Mutating a nanobody against an archaeal AsnC/Lrp protein

The target was an archaeal protein, transcription regulator AsnC/Lrp ligand binding domain-containing protein.

Target sequence: MIFIMFATANPERFADLFHLLRNMNVPEGIKIREKLEIFGKPDVVLVFEAPNEELASSFIEQFGRVSTVTTHLAMRVK

Starting nanobody: QVQLVESGGGVVQPGRSLRLSCAASGSIFSIKYVGWYRQAPGKQRELVASIRIGSGTINYADSVKGRFTISRDNSKNTMYLQMNSLKPEDTAVYYCYAIAAVLRGVGRFDMDDYWGQGTQVTVSS

Backbone model:
């Protein structure tokens, strides 16, 4: 399953979000496809694969400490 | 490859002003974020002021609102911190920080962050 995370750093946590993106904990079963810093809104986009929504939710929790996070299930269009 | 160099620190009396400068050099393609941080002895490094370049959003720590002003001169690739009405509590090492896209090779750009070496500001009677 493909997920897209959008993160906007809390006002005092820009440096922390950047460091987290580079040093994130990636559990077994998660595959990082893209990690992007955005010049605009939001600050970060992370595209990843997870086997289910439970593991996806658990994985993105680390970003919630330093940013406002939204995450969406995505489906490929043929 | 990218360097941030602070200047303008010093020893001043309470109520006085200082202007810090941060000059950026190197193979910078585009800057996303610039900020000033400070660290007092025995304390954690804290954000003082920042600019998100794309949106132009400026943030200040509550302790400096109304007294400090962050600004940027794109033509000189320089960021400033105007510090007015300085207090003893403002005594710290002040660090310039940036998140930028830098050129790593032909057609290659990476996002990276950079810290300056710091400049001492001491506010004392």

All structures and binding outcomes described here were predicted by computer, not measured.

1. The first mutant, Y33K with Y97N, underperformed the starting nanobody in silico. It exchanged aromatic residues in the binding loops CDR1 and CDR3 for a charged and a polar one. Neither nanobody could be placed reliably on the target, so contacts offered no explanation.

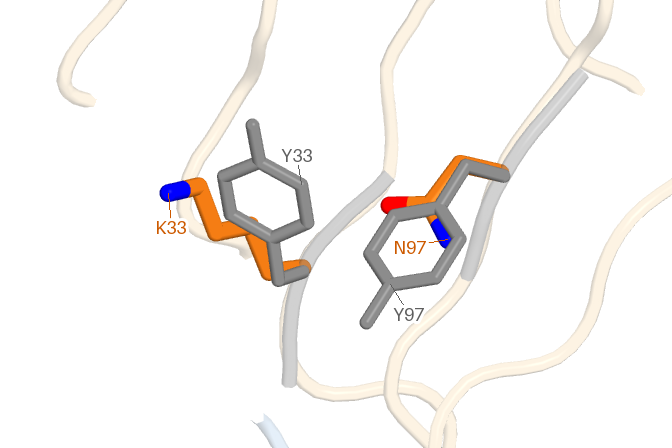
Y33K and Y97N, with the old binder laid onto the new pose, old side chains gray and new ones orange; target residues, blue in the close-ups, are too distant to appear here. Throughout, dashed lines are the polar contacts of just the one model drawn; the discussion ignores those that don't recur across predictions.

2. Y97I with D112S was disfavored by the calculation. CDR3 gave up a ring and a negative charge, and the binding mode remained unresolved. The starting sequence stayed as the working design.

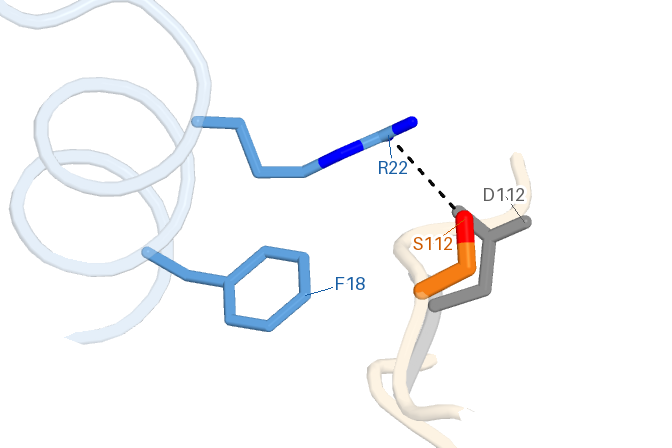
D112S beside target Phe18 and Arg22.

3. With S30M and R52Q, the modelled interface improved, and a credible pose emerged. Met30 in CDR1 rested against target Phe39, while Gln52 in CDR2 met target Phe14 and hydrogen-bonded to target Lys41. Methionine suits an aromatic surface, and removing arginine may have relieved repulsion near the lysine. Neither mutation was tested alone, and both entered the working design.

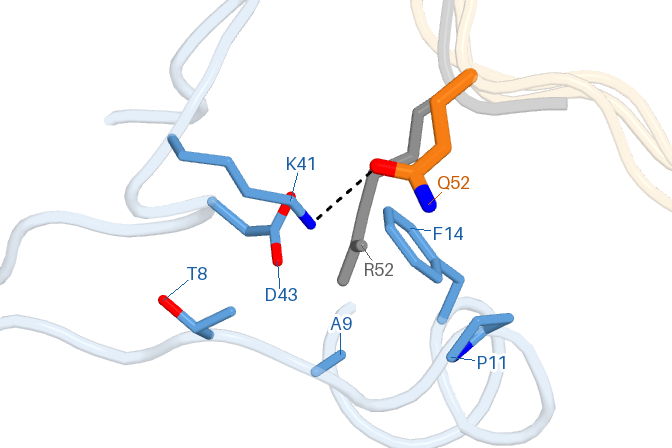
R52Q among target Thr8, Ala9, Pro11, Phe14, Lys41 and Asp43.

4. The calculation disfavored N59H with D113P. In the working design, Asn59 lay against target Pro11 and Asp113 against target Phe18, but the mutant had no dependable placement. Proline may have distorted CDR3, or the larger histidine may have fitted poorly.

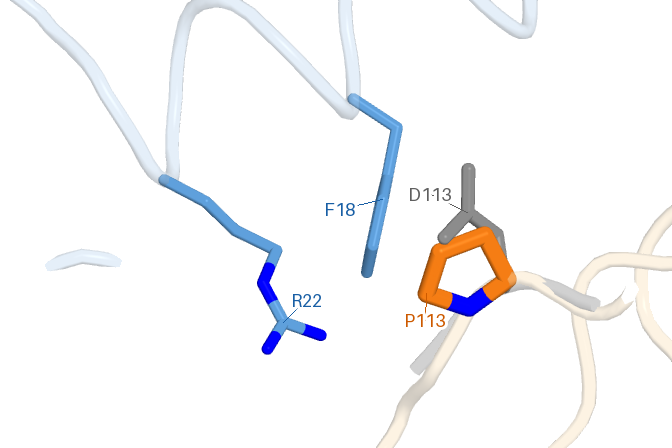
D113P near target Phe18 and Arg22.

5. Y33Q with D112E underperformed by a wide margin in silico, and the pose became uncertain. The binder's Tyr33 had hydrogen-bonded to the backbone of target Pro11 and leaned on target Phe14, while its Asp112 had formed a salt bridge with target Arg22. Glutamine lacks the ring, and glutamate holds the same charge farther out, so either could have spoiled the fit.

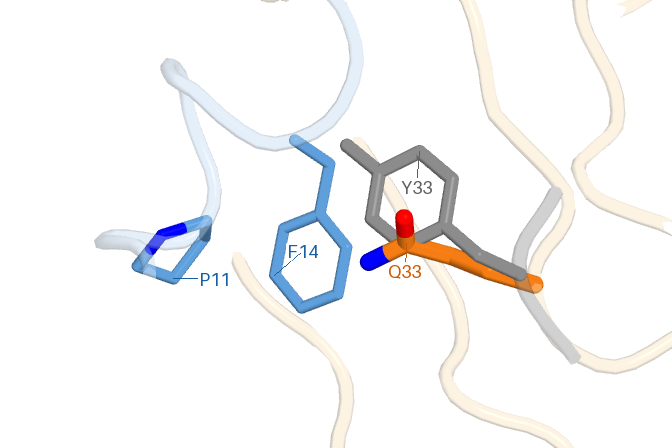
Y33Q laid onto the earlier design's pose, with target Pro11 and Phe14.

6. M30S with M111F made the modelled interface deteriorate, leaving no trustworthy pose. Both binder methionines had touched target Phe39, and Met111 also reached target Glu37. Serine offers little nonpolar surface and phenylalanine is less adaptable than methionine, so packing around Phe39 may have suffered from either side.

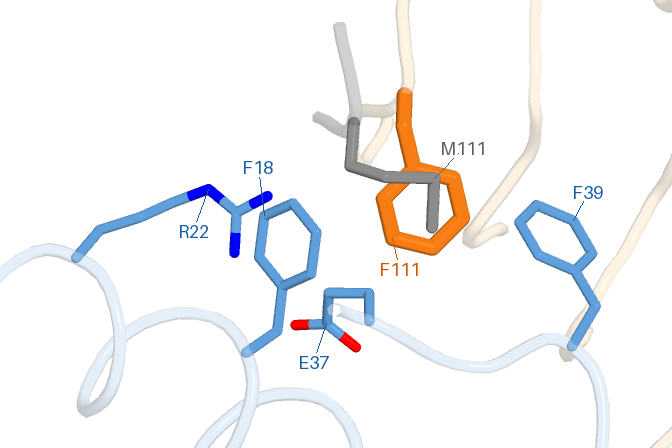
M111F with target Phe18, Arg22, Glu37 and Phe39.

7. The mutant carrying I31K and Y33N was disfavored by the calculation and could not be positioned with confidence. The binder's Ile31 had only grazed target Phe39, whereas Tyr33 had engaged target Pro11 and Phe14. Losing the tyrosine seemed the likelier cause, although the added charge could have contributed.

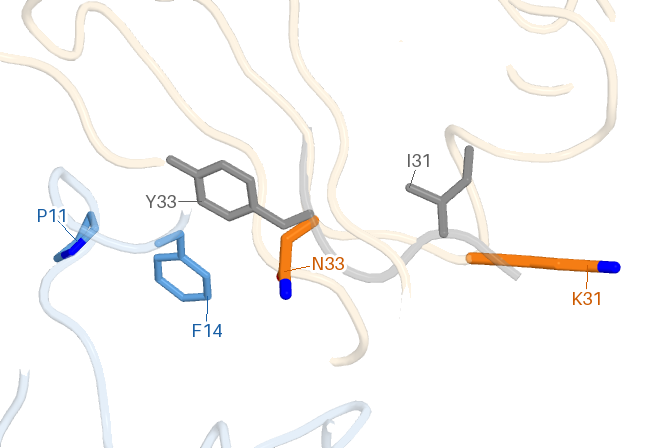
Y33N and I31K laid onto the earlier design's pose, with target Pro11 and Phe14.

8. K32R with Y97W was strongly disfavored by the calculation. The binder's Lys32 had formed salt bridges with target Glu37 and Asp43, hydrogen-bonded to the target backbone at Ile38 and Asp43, and lain along Ile38 and Phe39. Its Tyr97 had covered target Ala15. Both mutations look conservative, yet the mutant lacked a reliable pose, perhaps because these sites could not take bulkier groups.

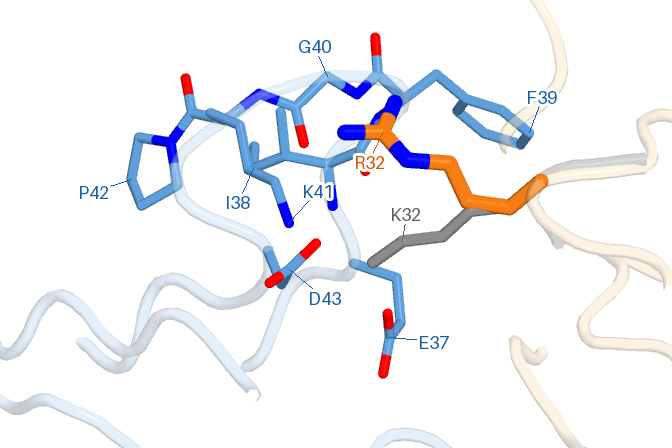
K32R laid onto the earlier design's pose, with target residues Glu37 through Asp43.

9. I31V with Y97G underperformed in silico, and its placement was unclear. Valine shortened a side chain that scarcely met target Phe39, while glycine removed the ring over target Ala15. That loss, or the added backbone flexibility, plausibly mattered more.

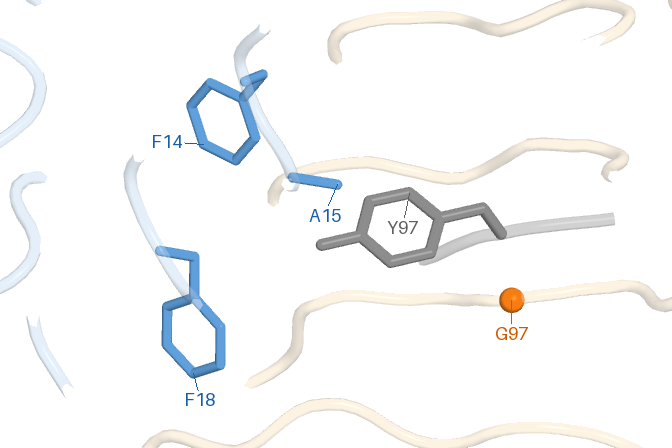
Y97G near target Phe14, Ala15 and Phe18.

10. I31Y with G54H outperformed the working design in silico. The binder's Gly54 had made no lasting contact, but His54 settled against target Phe39 and Gly40 and hydrogen-bonded to the Phe39 backbone. Tyr31 remained as marginal as isoleucine had been, and binder Lys32 gained packing against target Asp43. The contacts suggested that histidine filled unused space, though its effect was not isolated. Both mutations were carried forward.

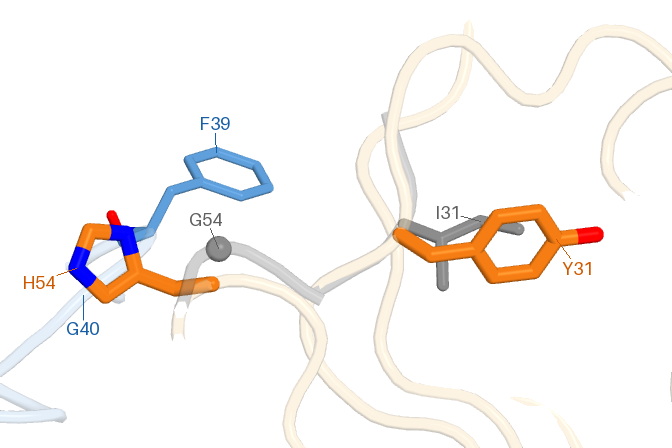
G54H and I31Y with target Phe39 and Gly40.

11. Under K32N and D113E, the modelled interface deteriorated sharply, and no convincing pose remained. Short, neutral asparagine could not reproduce the lysine's salt bridges to target Glu37 and Asp43. This was probably the main cost, although the binder's acid beside target Phe18 was lengthened at the same time.

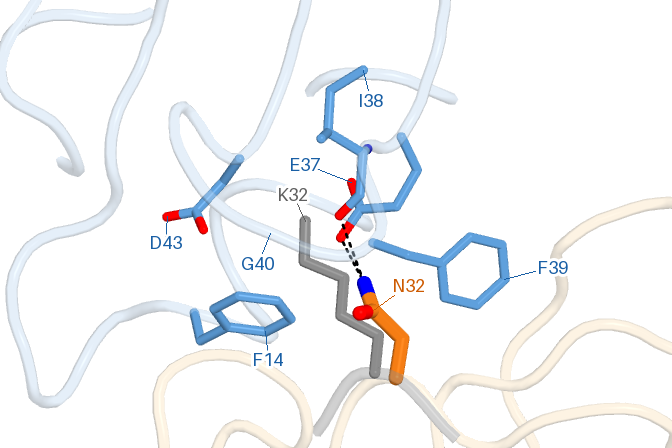
K32N among target Phe14, Glu37, Ile38, Phe39, Gly40 and Asp43.

12. F29S with H54V left the modelled outcome essentially unchanged and was not adopted. Binder position 29 made no consistent target contact with either side chain. Val54 lost the backbone hydrogen bond but still covered target Phe39 and Gly40, hinting that occupying this space mattered more than the bond.

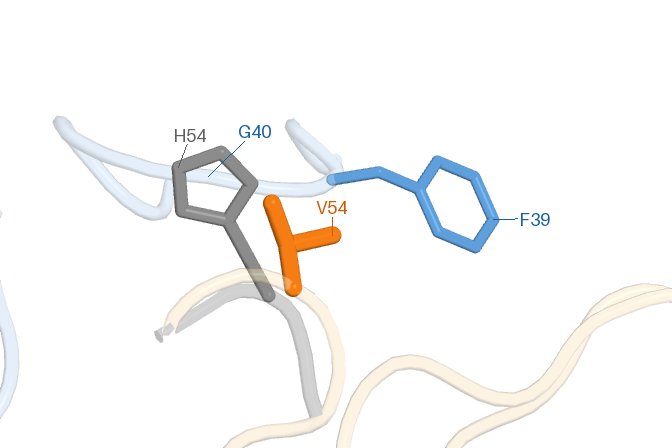
H54V beside target Phe39 and Gly40.

13. The calculation disfavored Y31I with D113E. The binder's Glu113 kept the contact with target Phe18 and added a hydrogen bond to target His19, while position 31 still only brushed target Phe39. Elsewhere, binder Lys32 lost its salt bridge to target Asp43 and its packing against Ile38, and binder His54 lost contact with target Gly40. These losses apparently outweighed the new bond.

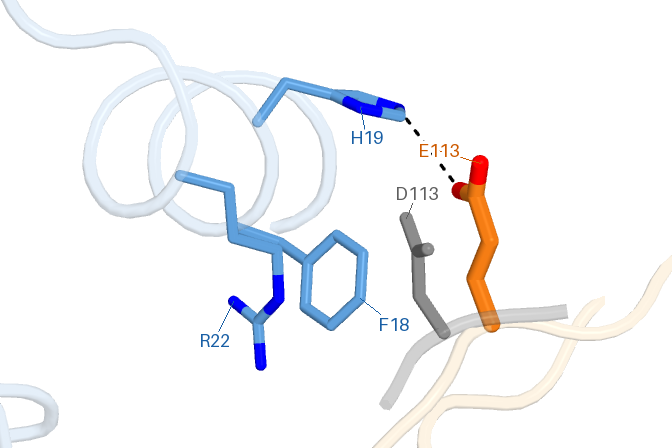
D113E with target Phe18, His19 and Arg22.

14. Q52Y with D112S underperformed heavily in silico, leaving the binding mode undefined. Tyrosine may have been too large for the site where binder Gln52 met target Phe14 and Lys41. Serine also removed the charge that had paired with target Arg22, and the two effects could not be separated.

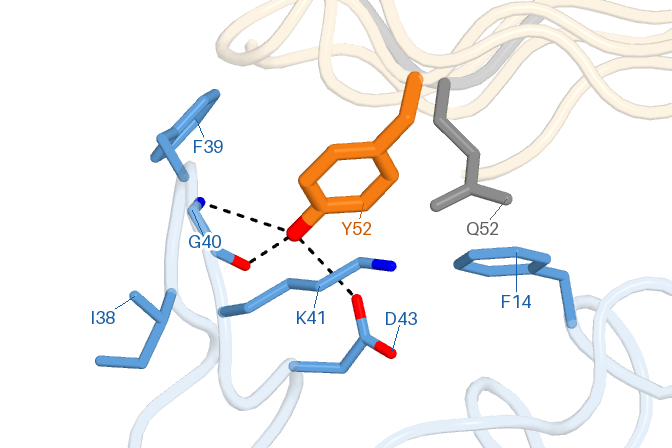
Q52Y among target Phe14, Ile38, Phe39, Gly40, Lys41 and Asp43.

15. S55D with I99L was favored by the calculation. The binder's Ile99 had touched target Phe14 and Phe18, whereas Leu99 touched only Phe18. Position 55 had no stable partner before or after, but neighboring His54 gained contact with target Lys41. Leucine's shape or a longer-range attraction between Asp55 and that lysine might have helped, though the contacts did not settle the cause. Both mutations joined the working design.

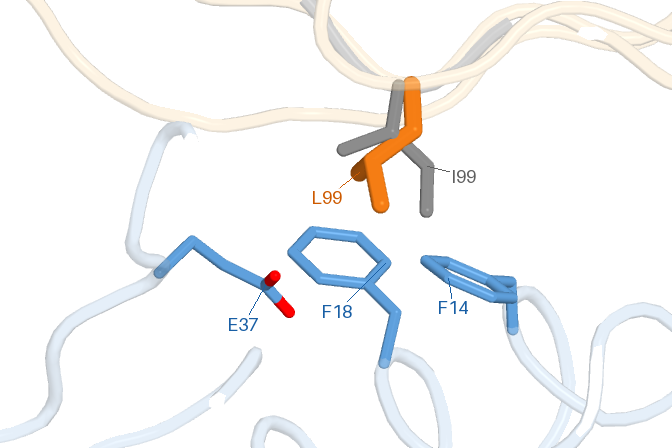
I99L with target Phe14, Phe18 and Glu37.

16. Y31F with L99V caused a large deterioration in the modelled interface. Binder position 31 stayed peripheral, and Val99 reached both target Phe14 and Phe18. Binder Lys32 shifted its packing from target Asp43 to Glu37, and binder Met111 picked up target Phe18. Meanwhile, the binder's Gln52 and His54 stopped packing against target Phe14 and Lys41, respectively. Valine, like isoleucine, branches close to the backbone and may have nudged its neighbors, but the lost Tyr31 hydroxyl could also have mattered.

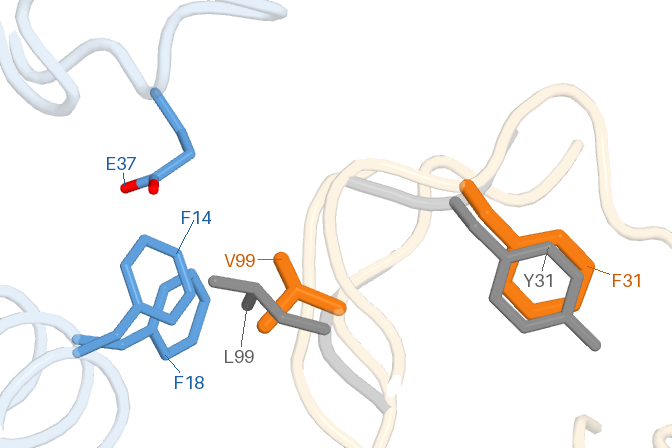
L99V and Y31F with target Phe14, Phe18 and Glu37.

17. N59G with Y97H was heavily disfavored by the calculation. Glycine gave up the binder's contact with target Pro11, while His97 still met target Ala15 with a smaller, more polar ring. Either the missing side chain or a poorer match to the nonpolar alanine could have been responsible.

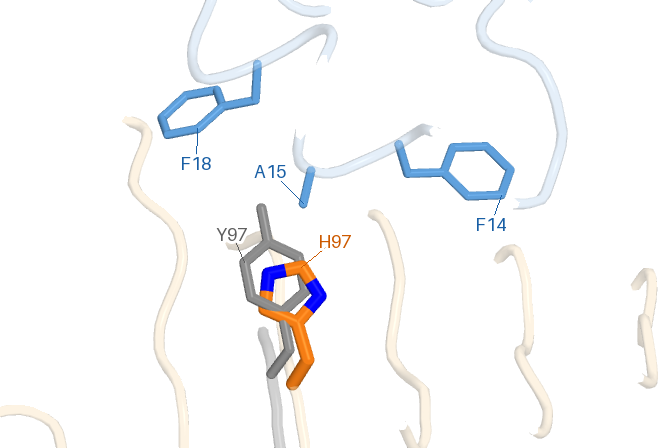
Y97H beside target Phe14, Ala15 and Phe18.

The best design overall was mutant 15, which carried S30M, I31Y, R52Q, G54H, S55D and I99L. It far outperformed the start in silico, and its interface was predicted with moderate confidence.

Final nanobody: QVQLVESGGGVVQPGRSLRLSCAASGSIFMYKYVGWYRQAPGKQRELVASIQIHDGTINYADSVKGRFTISRDNSKNTMYLQMNSLKPEDTAVYYCYALAAVLRGVGRFDMDDYWGQGTQVTVSS

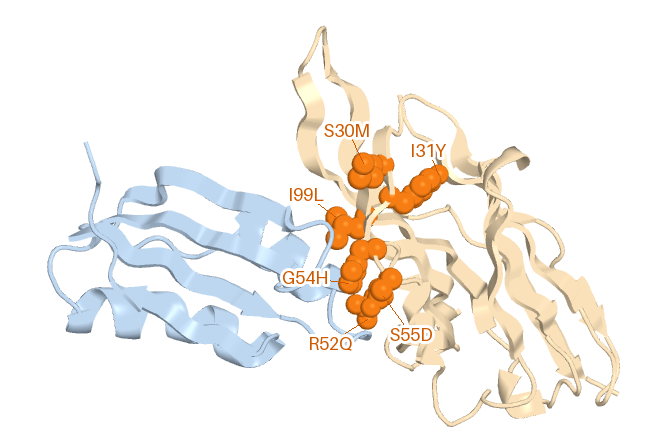
The whole final complex, with the target pale blue, the binder pale orange and side chains that differ from the start as orange spheres.

Against this target, the predictions favored a binder that paired with its charges and covered its aromatic residues. Binder Lys32 was central, engaging target Glu37, Asp43 and the nearby backbone. Binder Asp112 paired with target Arg22, and neutral Gln52 hydrogen-bonded to target Lys41. Along the target's helix and the loop before it, the preferred binder residues were Tyr33 at Pro11 and Phe14, Tyr97 at Ala15, and Leu99 and Asp113 at Phe18, with Asn59 and framework Leu47 also meeting Pro11. Around target Phe39, the predictions favored flexible methionines at binder positions 30 and 111 and a space-filling side chain, histidine or valine, at 54.

The changes to avoid, by these predictions, were replacing binder Lys32, Tyr33, Asn59 or Tyr97, altering Asp112 or Asp113 even to glutamate, and placing a bulky residue at 52 or valine at 99. Because every mutant carried two mutations, each of these single-position preferences remained an inference.